Q: What is the target, and where is its site?

A: It is a predicted Fe-Mo cluster-binding protein of the NifX family from Campylobacterota, possibly just one domain. The site spans an acidic stretch of strand, neighbouring loops and part of a helix. Every structure and binding effect described here is computed, not measured.

Q: The target sequence is: MRVVYPTDENMGYLSRRGAHFGKAKFYTIIILEDGKIVDVDVIENPGHSSGACANAVSNIMALNPDALVVSGIGGSPAAKFAEAGLDVYYDPESPTVEKSIEKLLKNELKNISGQGTCSAH

The starting binder, a nanobody, is: QVQLVESGGGLVQPGGRLRLSCAASGFTGEIAIMQWYRQSPGTERELVAAISLRSGRIDYGDSVKGRFTISRDNAKTTVYLEMNSLKPEDTATYYCSALSGYEAYWGRGTQVTVSS

Backbone model:
Amino acid sequence: MRVVYPTDENMGYLSRRGAHFGKAKFYTIIILEDGKIVDVDVIENPGHSSGACANAVSNIMALNPDALVVSGIGGSPAAKFAEAGLDVYYDPESPTVEKSIEKLLKNELKNISGQGTCSAH
Amino acid sequence: QVQLVESGGGLVQPGGRLRLSCAASGFTGEIAIMQWYRQSPGTERELVAAISLRSGRIDYGDSVKGRFTISRDNAKTTVYLEMNSLKPEDTATYYCSALSGYEAYWGRGTQVTVSS
């Protein structure tokens, strides 16, 4: 299971999460097997400098994700991920991938597939 | 009992070299990644180097790339950090970390001081 986190730095598992899924500097990919982390990969976001929400959906889908965890997402990109069959989870509170993945594994994050967030900016 | 024990820190002049070791013991599960972080007083921790024990993929922090090398023994229980061309800004406490399950484990750290 491949879980994608938009992140603002490369600190591996400890990376600080980005506020906007399309503008983050990196994607941090957590690879899970049987509820255990078996690898962590950090990839630069090709769309970071272009301001490219327009390309963000395709850039993330190219990572072959099973899930995406966001701090916020607009309705249009959320609908596009839902059409692609991607699970999108909402975590507005966790500062790092480490804190967020704990919540995800405990089923404490809301699946918002197809919906924008209440803070929709 | 899980333990990560760093060694090899010390005082060195600019341009010098050191080799850090981290010995892991007491893990009941597989270790996915072993990592080196560093922290100076008043700063946040910084990633220095990471090695995936599954794939062998290596990552370095931008400030140390080309100067530091991470490696492991064949048993994957000890990792090393070769530090070359040391600079005063490399002065920090260096922490070993191991990711097992979904938890990060930490050593106590070893001090590296680069001073003329």
């Amino acid at each position: 299971m491949r879980v994608v986190y938009p992140t603002d730095e490369n600190m591996g598992y400890l990376s600080r999460r980005g506020a906007h899924f399309g503008k983050a500097k990196f994607y941090t990919i957590i690879i899970l097997e049987d509820g255990k982390i078996v690898d962590v990969d950090v990839i630069e976001n090709p769309g970071h400098s272009s301001g490219a929400c327009a390309n963000a959906v395709s850039n993330i889908m190219a990572l072959n994700p099973d899930a995406l965890v966001v701090s916020g997402i607009g309705g249009s990109p959320a609908a596009k991920f839902a059409e692609a069959g991607l699970d999108v989870y909402y975590d507005p509170e966790s500062p790092t991938v480490e804190k967020s993945i704990e919540k995800l594994l405990k089923n404490e994050l809301k699946n918002i597939s197809g919906q924008g967030t209440c803070s929709a900016h | 009992q899980v333990q990560l024990v760093e060694s090899g820190g010390g005082l060195v002049q600019p341009g010098g070299r050191l080799r850090l070791s981290c010995a892991a013991s007491g893990f009941t599960g597989e270790i996915a990644i072993m990592q080196w972080y560093r922290q100076s007083p008043g700063t946040e921790r910084e990633l220095v180097a990471a090695i995936s024990l599954r794939s062998g993929r290596i990552d370095y922090g931008d400030s140390v790339k080309g100067r530091f090398t991470i490696s492991r023994d064949n048993a994957k229980t000890t990792v090393y950090l070769e530090m070359n061309s040391l600079k005063p800004e490399d002065t920090a406490t260096y922490y070993c970390s191991a990711l097992s399950g979904y938890e990060a484990y930490w050593g106590r750290g070893t001090q590296v001081t680069v001073s003329s």

How do we follow the changes?

A: Numbering is sequential along each chain, with no antibody scheme. Mutations are always in the binder, and each candidate is compared with the template, the best design so far.

Q: In what direction, if any, would Ile33 to Gly with Tyr102 to Leu move predicted binding?

A: Sharply downward. In the template, Ile33 in CDR1 rests on target Val40, while Tyr102 in CDR3 lies against target Ile37, Glu102 and Leu105. The candidate has no reliable pose. Both mutations remove packing surface, but their effects cannot be separated.

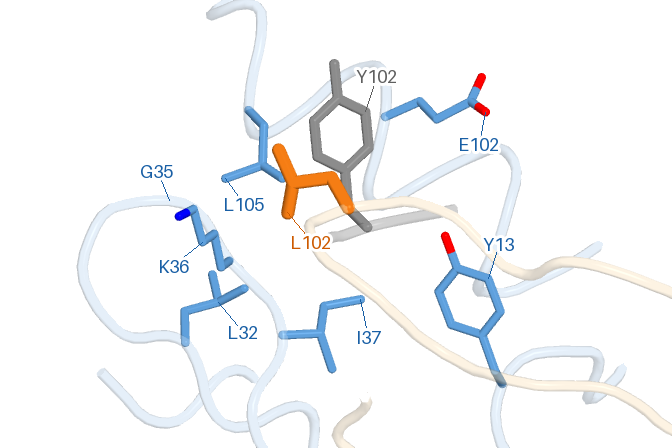
Tyr102 to Leu near target Tyr13, Ile37, Glu102 and Leu105, with the old side chain gray, the new one orange and target residues blue. These views use one predicted model apiece and draw its polar contacts as dashes; the description keeps to bonds found in a majority of the models.

Q: Can the Leu53 to Gly candidate out-bind the template?

A: No, it is predicted to fall short. Leu53 in CDR2 has no stable target contact, and glycine only grazes target Asp39. However, binder Ser52 and Arg57 lose hydrogen bonds to target Asp39 and the Val40 backbone, so leucine may support the loop's shape.

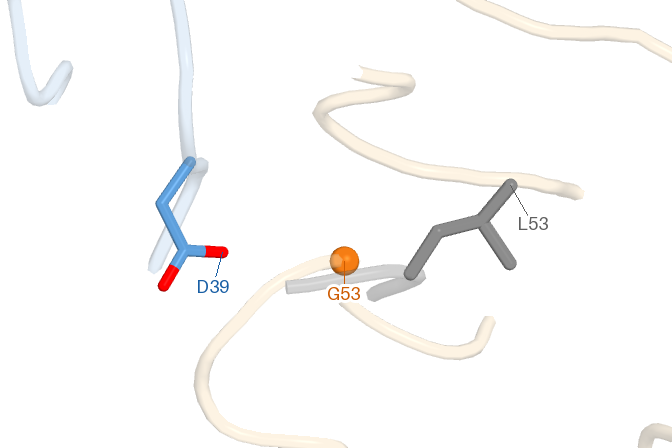
Leu53 to Gly beside target Asp39.

Q: With Ile33 to Leu and Gly101 to Asp, would you expect a stronger or weaker binder?

A: Much weaker, with no dependable pose predicted. Gly101 in CDR3 forms a backbone-to-backbone hydrogen bond with target Ile37. Aspartate may crowd that close approach, or leucine may fit target Val40 less well than isoleucine.

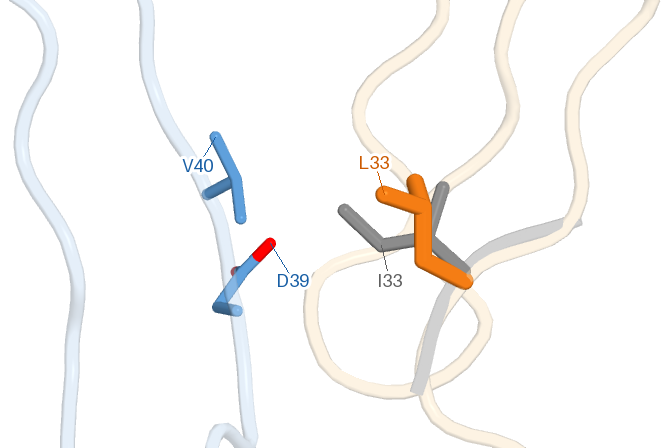
Ile33 to Leu beside target Asp39 and Val40.

Q: Should Ser52 to Gly with Leu99 to Ile be avoided?

A: No, the pair boosts predicted binding and becomes the template. Ile99 in CDR3 sits against target Tyr13 and Ile37, as leucine does. Gly52 gives up serine's hydrogen bond to target Asp39, but binder Ser55 supplies one and binder Ile33 now touches that aspartate. Binder Glu44 also gains a salt bridge to target Arg16. Perhaps glycine lets CDR2 settle differently, though neither mutation is isolated.

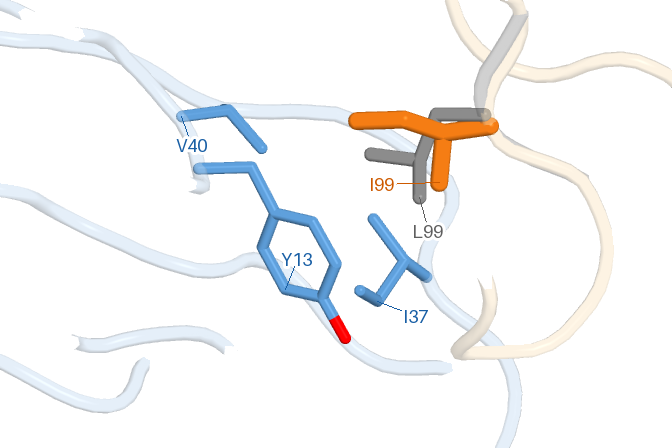
Leu99 to Ile among target Tyr13, Ile37 and Val40.

Q: Which way would Arg57 to Pro with Tyr102 to His move modelled binding?

A: Steeply downward. Arg57 in CDR2 forms salt bridges with target Asp39 and Asp41, which proline cannot do, and histidine offers target Leu105 a smaller, more polar ring. Either could explain why the candidate finds no convincing pose.

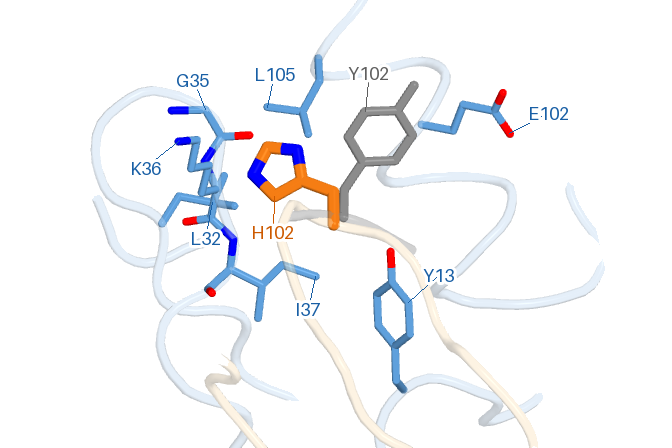
Tyr102 to His near target Tyr13, Glu102 and Leu105.

Q: Can Ala32 to Pro with Arg54 to Lys beat the template?

A: No, it falls far short in the predictions, and its placement is uncertain. Ala32 in CDR1 and Arg54 in CDR2 both touch target Val38, and the arginine pairs with target Glu33. Proline may distort CDR1, or lysine may lack the reach despite keeping the charge.

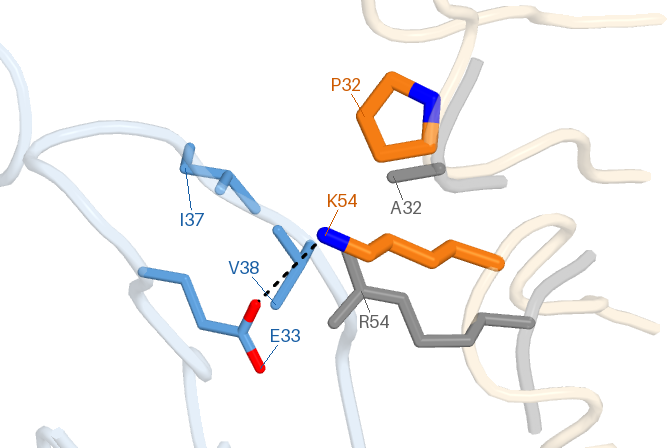
Ala32 to Pro and Arg54 to Lys near target Glu33, Ile37 and Val38.

Q: Would Gly101 to Pro alone give a stronger or weaker binder?

A: A far weaker one is predicted, without a trustworthy pose. Proline has no backbone NH and sharply restricts the chain's shape, so it probably disrupts the pairing between Gly101 and the backbone of target Ile37.

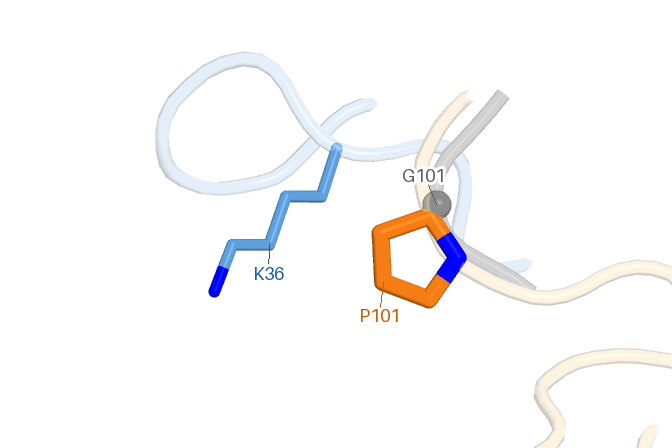
Gly101 to Pro beside target Lys36.

Q: Should Ile33 to Glu with Arg57 to Lys be avoided?

A: Not necessarily; the pair is predicted to be neutral, and the template stays. Binder Glu33 trades packing on target Asp39 and Val40 for a negative charge close to Asp39. Lys57 keeps the salt bridge to target Asp41 but not to Asp39, and binder Ala32 gains contact with target Ile37. Gains and losses may cancel.

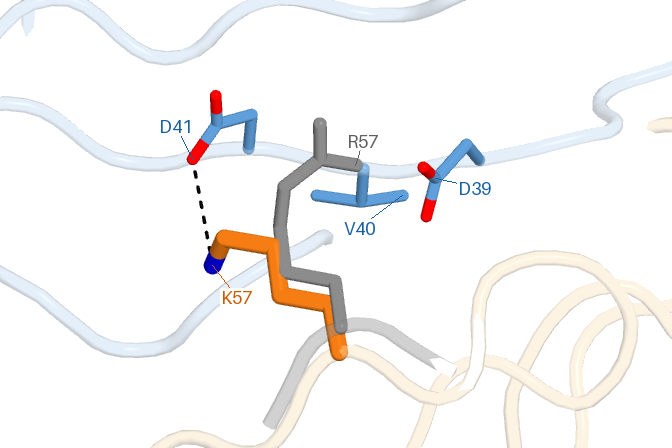
Arg57 to Lys beside target Asp39, Val40 and Asp41.

Q: In what direction would Tyr102 to Ile move computed binding?

A: Upward, making this the new template. Like tyrosine, Ile102 hydrogen-bonds through its backbone to target Tyr13 and lies against target Glu102 and Leu105. A compact, branched side chain may suit the helix surface better, but the unchanged contacts do not explain the gain.

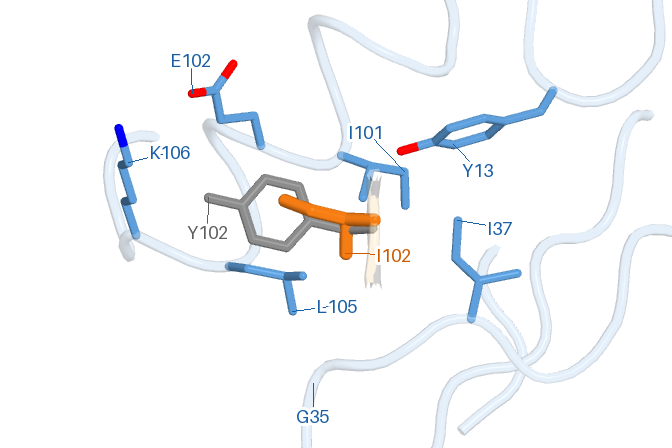
Tyr102 to Ile among target Tyr13, Ile101, Glu102 and Leu105.

Q: Can Arg57 to Lys with Ala104 to Met out-bind that template?

A: Yes, it is predicted to, and both mutations carry forward. Lysine preserves the arginine's packing and salt bridge with target Asp41. In CDR3, Ala104 only brushes target Glu98, whereas the longer methionine reaches target Leu14. That hydrophobic contact is a plausible cause, though methionine is not tested alone.

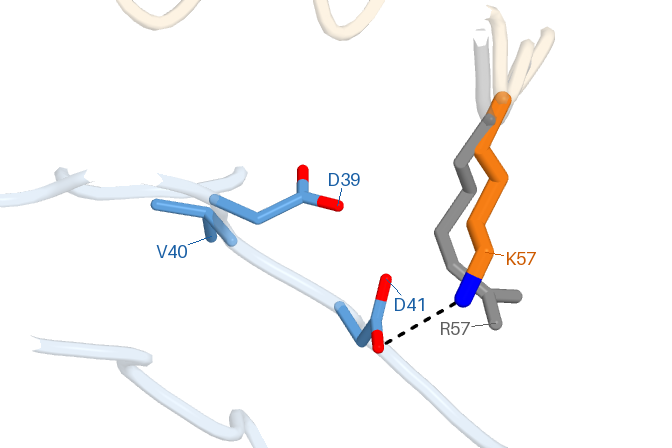
Arg57 to Lys near target Asp39, Val40 and Asp41.

Q: If Ile99 goes back to Leu, is the binder stronger or weaker?

A: Neither; predicted binding is comparable, and Ile99 stays. Both residues cover target Tyr13 and Ile37, although leucine comes with small packing losses at binder Ala32 and Lys57. The tie hints that Gly52 matters more in the earlier paired gain, but the background now differs.

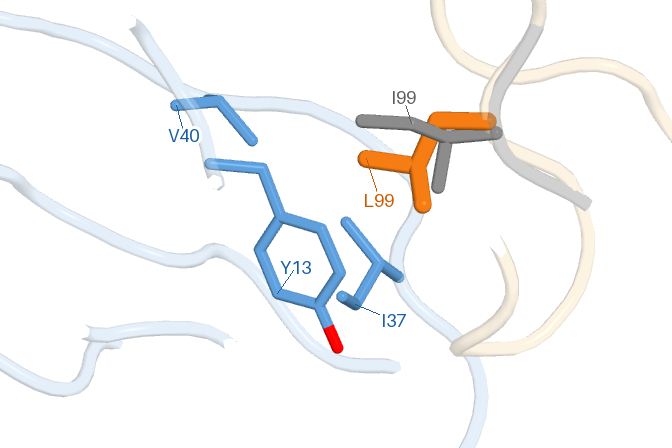
Ile99 to Leu among target Tyr13, Ile37 and Val40.

Q: Should Arg54 to Trp with Ile102 to Asn be avoided?

A: Yes, predicted binding drops heavily. Tryptophan loses the salt bridge to target Glu33 and the contact with Val38. Asn102 leaves target Tyr13 and the helix residues Ile101, Glu102 and Leu105, bonding instead to the backbone of target Gly35 and Ile37. Binder Gly101 also loses its backbone bond, so the new hydrogen bonds seem a poor exchange.

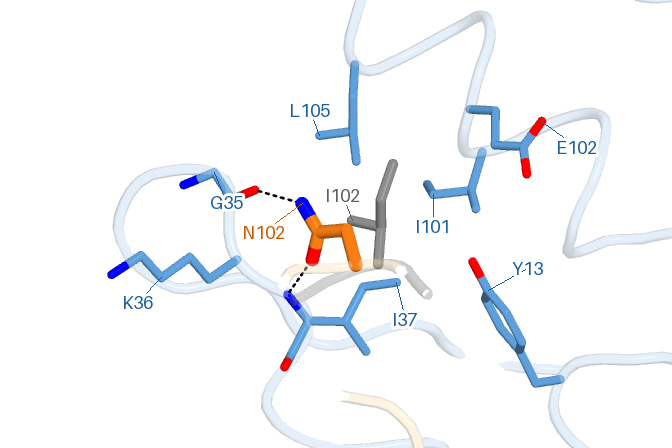
Ile102 to Asn near target Gly35, Ile37 and the helix bearing Leu105.

Q: Where would Ala32 to Phe with Ile102 to Asn move modelled binding?

A: Downward. Phe32 touches target Ile37 and Val38, as alanine does. Asn102 again abandons the helix for the target's backbone, and binder Gly101 again loses its bond. The repeated pattern points toward asparagine, although phenylalanine may contribute.

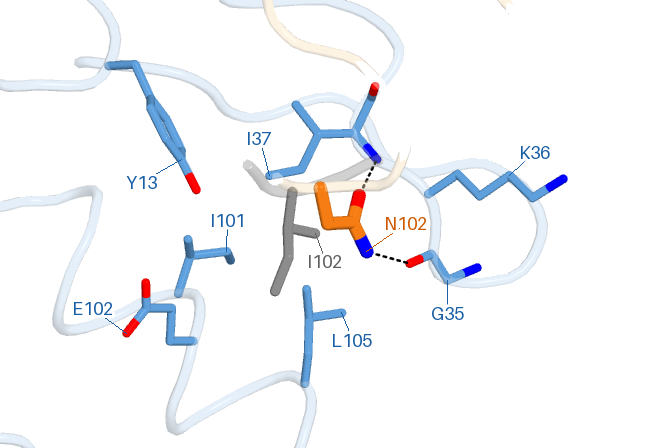
Ile102 to Asn among target Tyr13, Gly35, Ile37 and Leu105.

Q: Can Asp59 to Phe with Gly101 to Ser outdo the template?

A: No, it is expected to fall short. In CDR2, phenylalanine replaces a hydrogen bond to target Asn10 with simple packing. Ser101 keeps the backbone bond to target Ile37, but neighbouring binder Ile102 slips off target Glu102. Either mutation could be responsible.

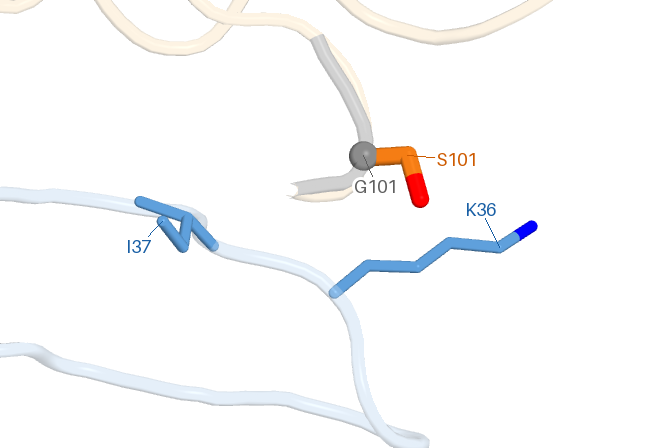
Gly101 to Ser beside target Lys36 and Ile37.

Q: Would Ala32 to Leu alone make a stronger or weaker binder?

A: Weaker, by prediction. Leucine adds target Lys36 to alanine's contacts with Ile37 and Val38, yet binder Ile99 loses its hold on target Ile37. Extra bulk here may shift the binder enough to loosen packing elsewhere.

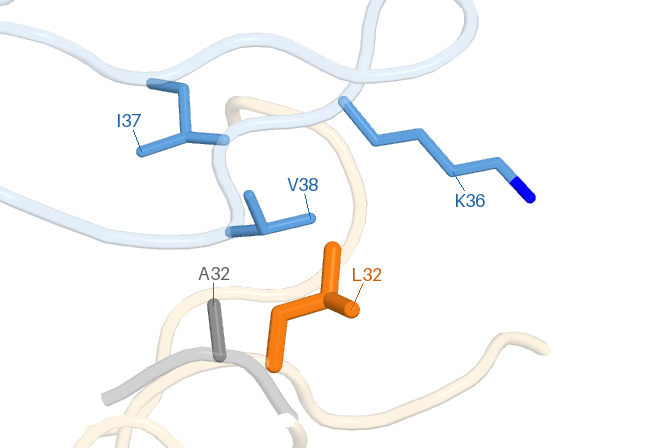
Ala32 to Leu against target Lys36, Ile37 and Val38.

Q: Should Ile99 to Asp be avoided?

A: Yes, predicted binding collapses, leaving no credible pose. Aspartate would put a charge against the ring of target Tyr13 and the hydrocarbon of Ile37. Shedding its water there is probably costly, which fits both leucine and isoleucine being accepted.

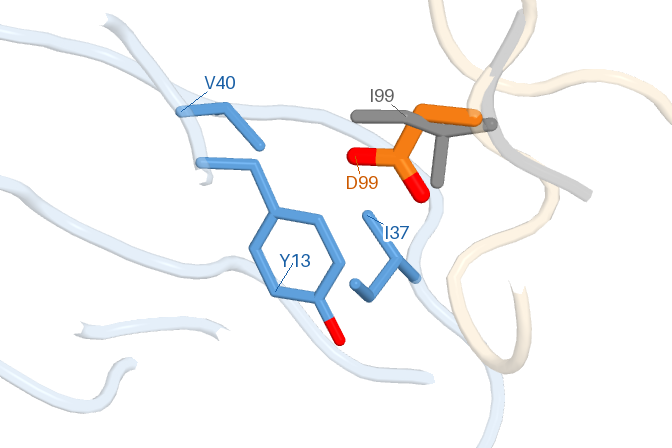
Ile99 to Asp among target Tyr13, Ile37 and Val40.

Q: In what direction would Ile102 to Phe move predicted binding?

A: Downward. Phenylalanine keeps the backbone bond to target Tyr13 and touches target Leu105, but loses target Ile101 and Glu102. Since tyrosine also trails isoleucine, a flat ring seems to fit this helix surface less well.

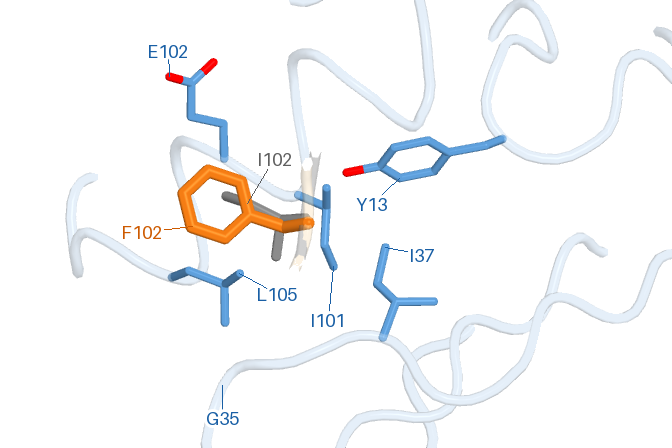
Ile102 to Phe near target Tyr13, Ile101, Glu102 and Leu105.

Q: Can Gly52 to Phe with Asp59 to Thr out-bind the template?

A: No, it is predicted to bind less well. Phe52 reaches target Asp39 and Val40, and binder Lys57 gains a salt bridge to Asp39. However, binder Ala32 and Ile33 lose packing along that strand, perhaps displaced by the ring. Thr59 also loses the hydrogen bond to target Asn10, so the cause is unresolved.

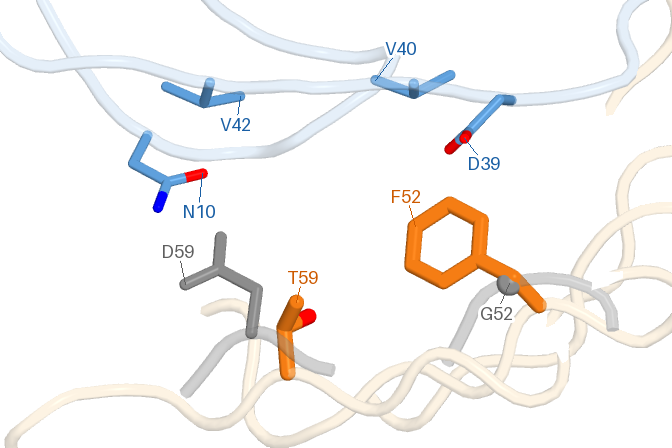
Gly52 to Phe and Asp59 to Thr near target Asn10, Asp39, Val40 and Val42.

Q: With Ala32 to Val and Lys57 to Asp, would you call the result stronger or weaker?

A: Weaker, as modelled. Valine keeps alanine's contacts with target Ile37 and Val38. Asp57 replaces a salt bridge with a negative charge near target Asp39 and Asp41. Repulsion is a likely cause, though valine's bulk may also count.

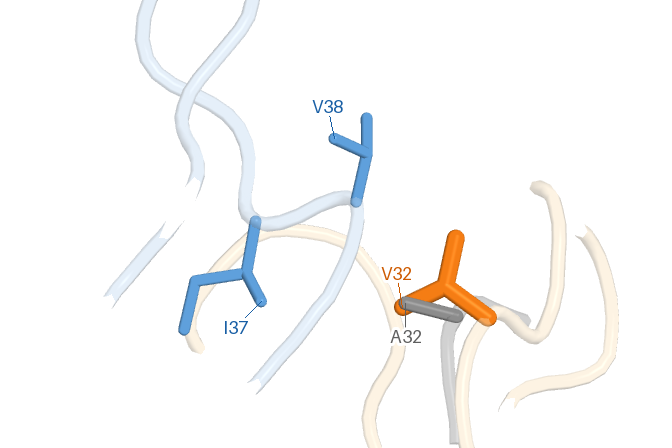
Ala32 to Val against target Ile37 and Val38.

Q: Which design is best overall?

A: The one carrying Ser52 to Gly, Arg57 to Lys, Leu99 to Ile, Tyr102 to Ile and Ala104 to Met. It is predicted to bind far better than the start, with a confidently modelled interface.

Its sequence is: QVQLVESGGGLVQPGGRLRLSCAASGFTGEIAIMQWYRQSPGTERELVAAIGLRSGKIDYGDSVKGRFTISRDNAKTTVYLEMNSLKPEDTATYYCSAISGIEMYWGRGTQVTVSS

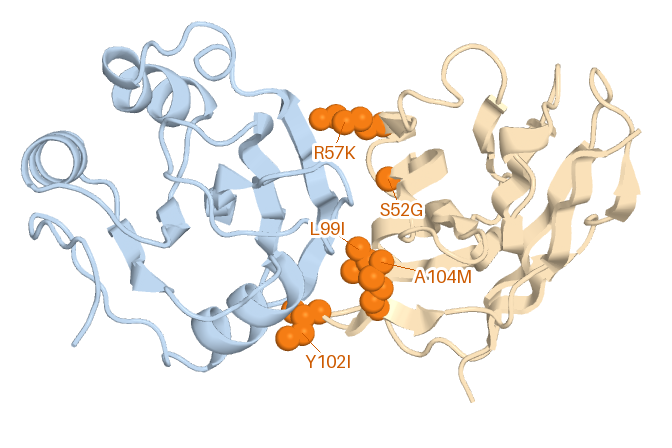
The final complex, with the target pale blue, the binder pale orange and side chains that differ from the start as orange spheres.

Q: What does this target want from a binder?

A: The predictions favor a closely fitting, hydrophobic CDR3: isoleucine or leucine at 99 against target Tyr13 and Ile37, glycine at 101 pairing with the target strand, and isoleucine at 102 against the helix. Met104 joins binder framework residues Tyr37, Arg45, Leu47 and Trp106 in covering target Met11 and Leu14.

Along the acidic strand, they favor binder Arg54 facing target Glu33, Ser55 bonding to Asp39, and lysine or arginine at 57 facing Asp41. Binder Asp59 bonds to target Asn10. Small residues suit binder positions 32 and 52, with Ile33 covering target Val40 and Leu53 apparently supporting CDR2.

Single mutations argue against aspartate at 99, proline at 101, aromatic rings at 102, leucine at 32 and glycine at 53. Less certainly, because the evidence comes from paired mutations, the predictions also disfavor asparagine at 102, an acid at 57 and replacing Arg54 or Asp59.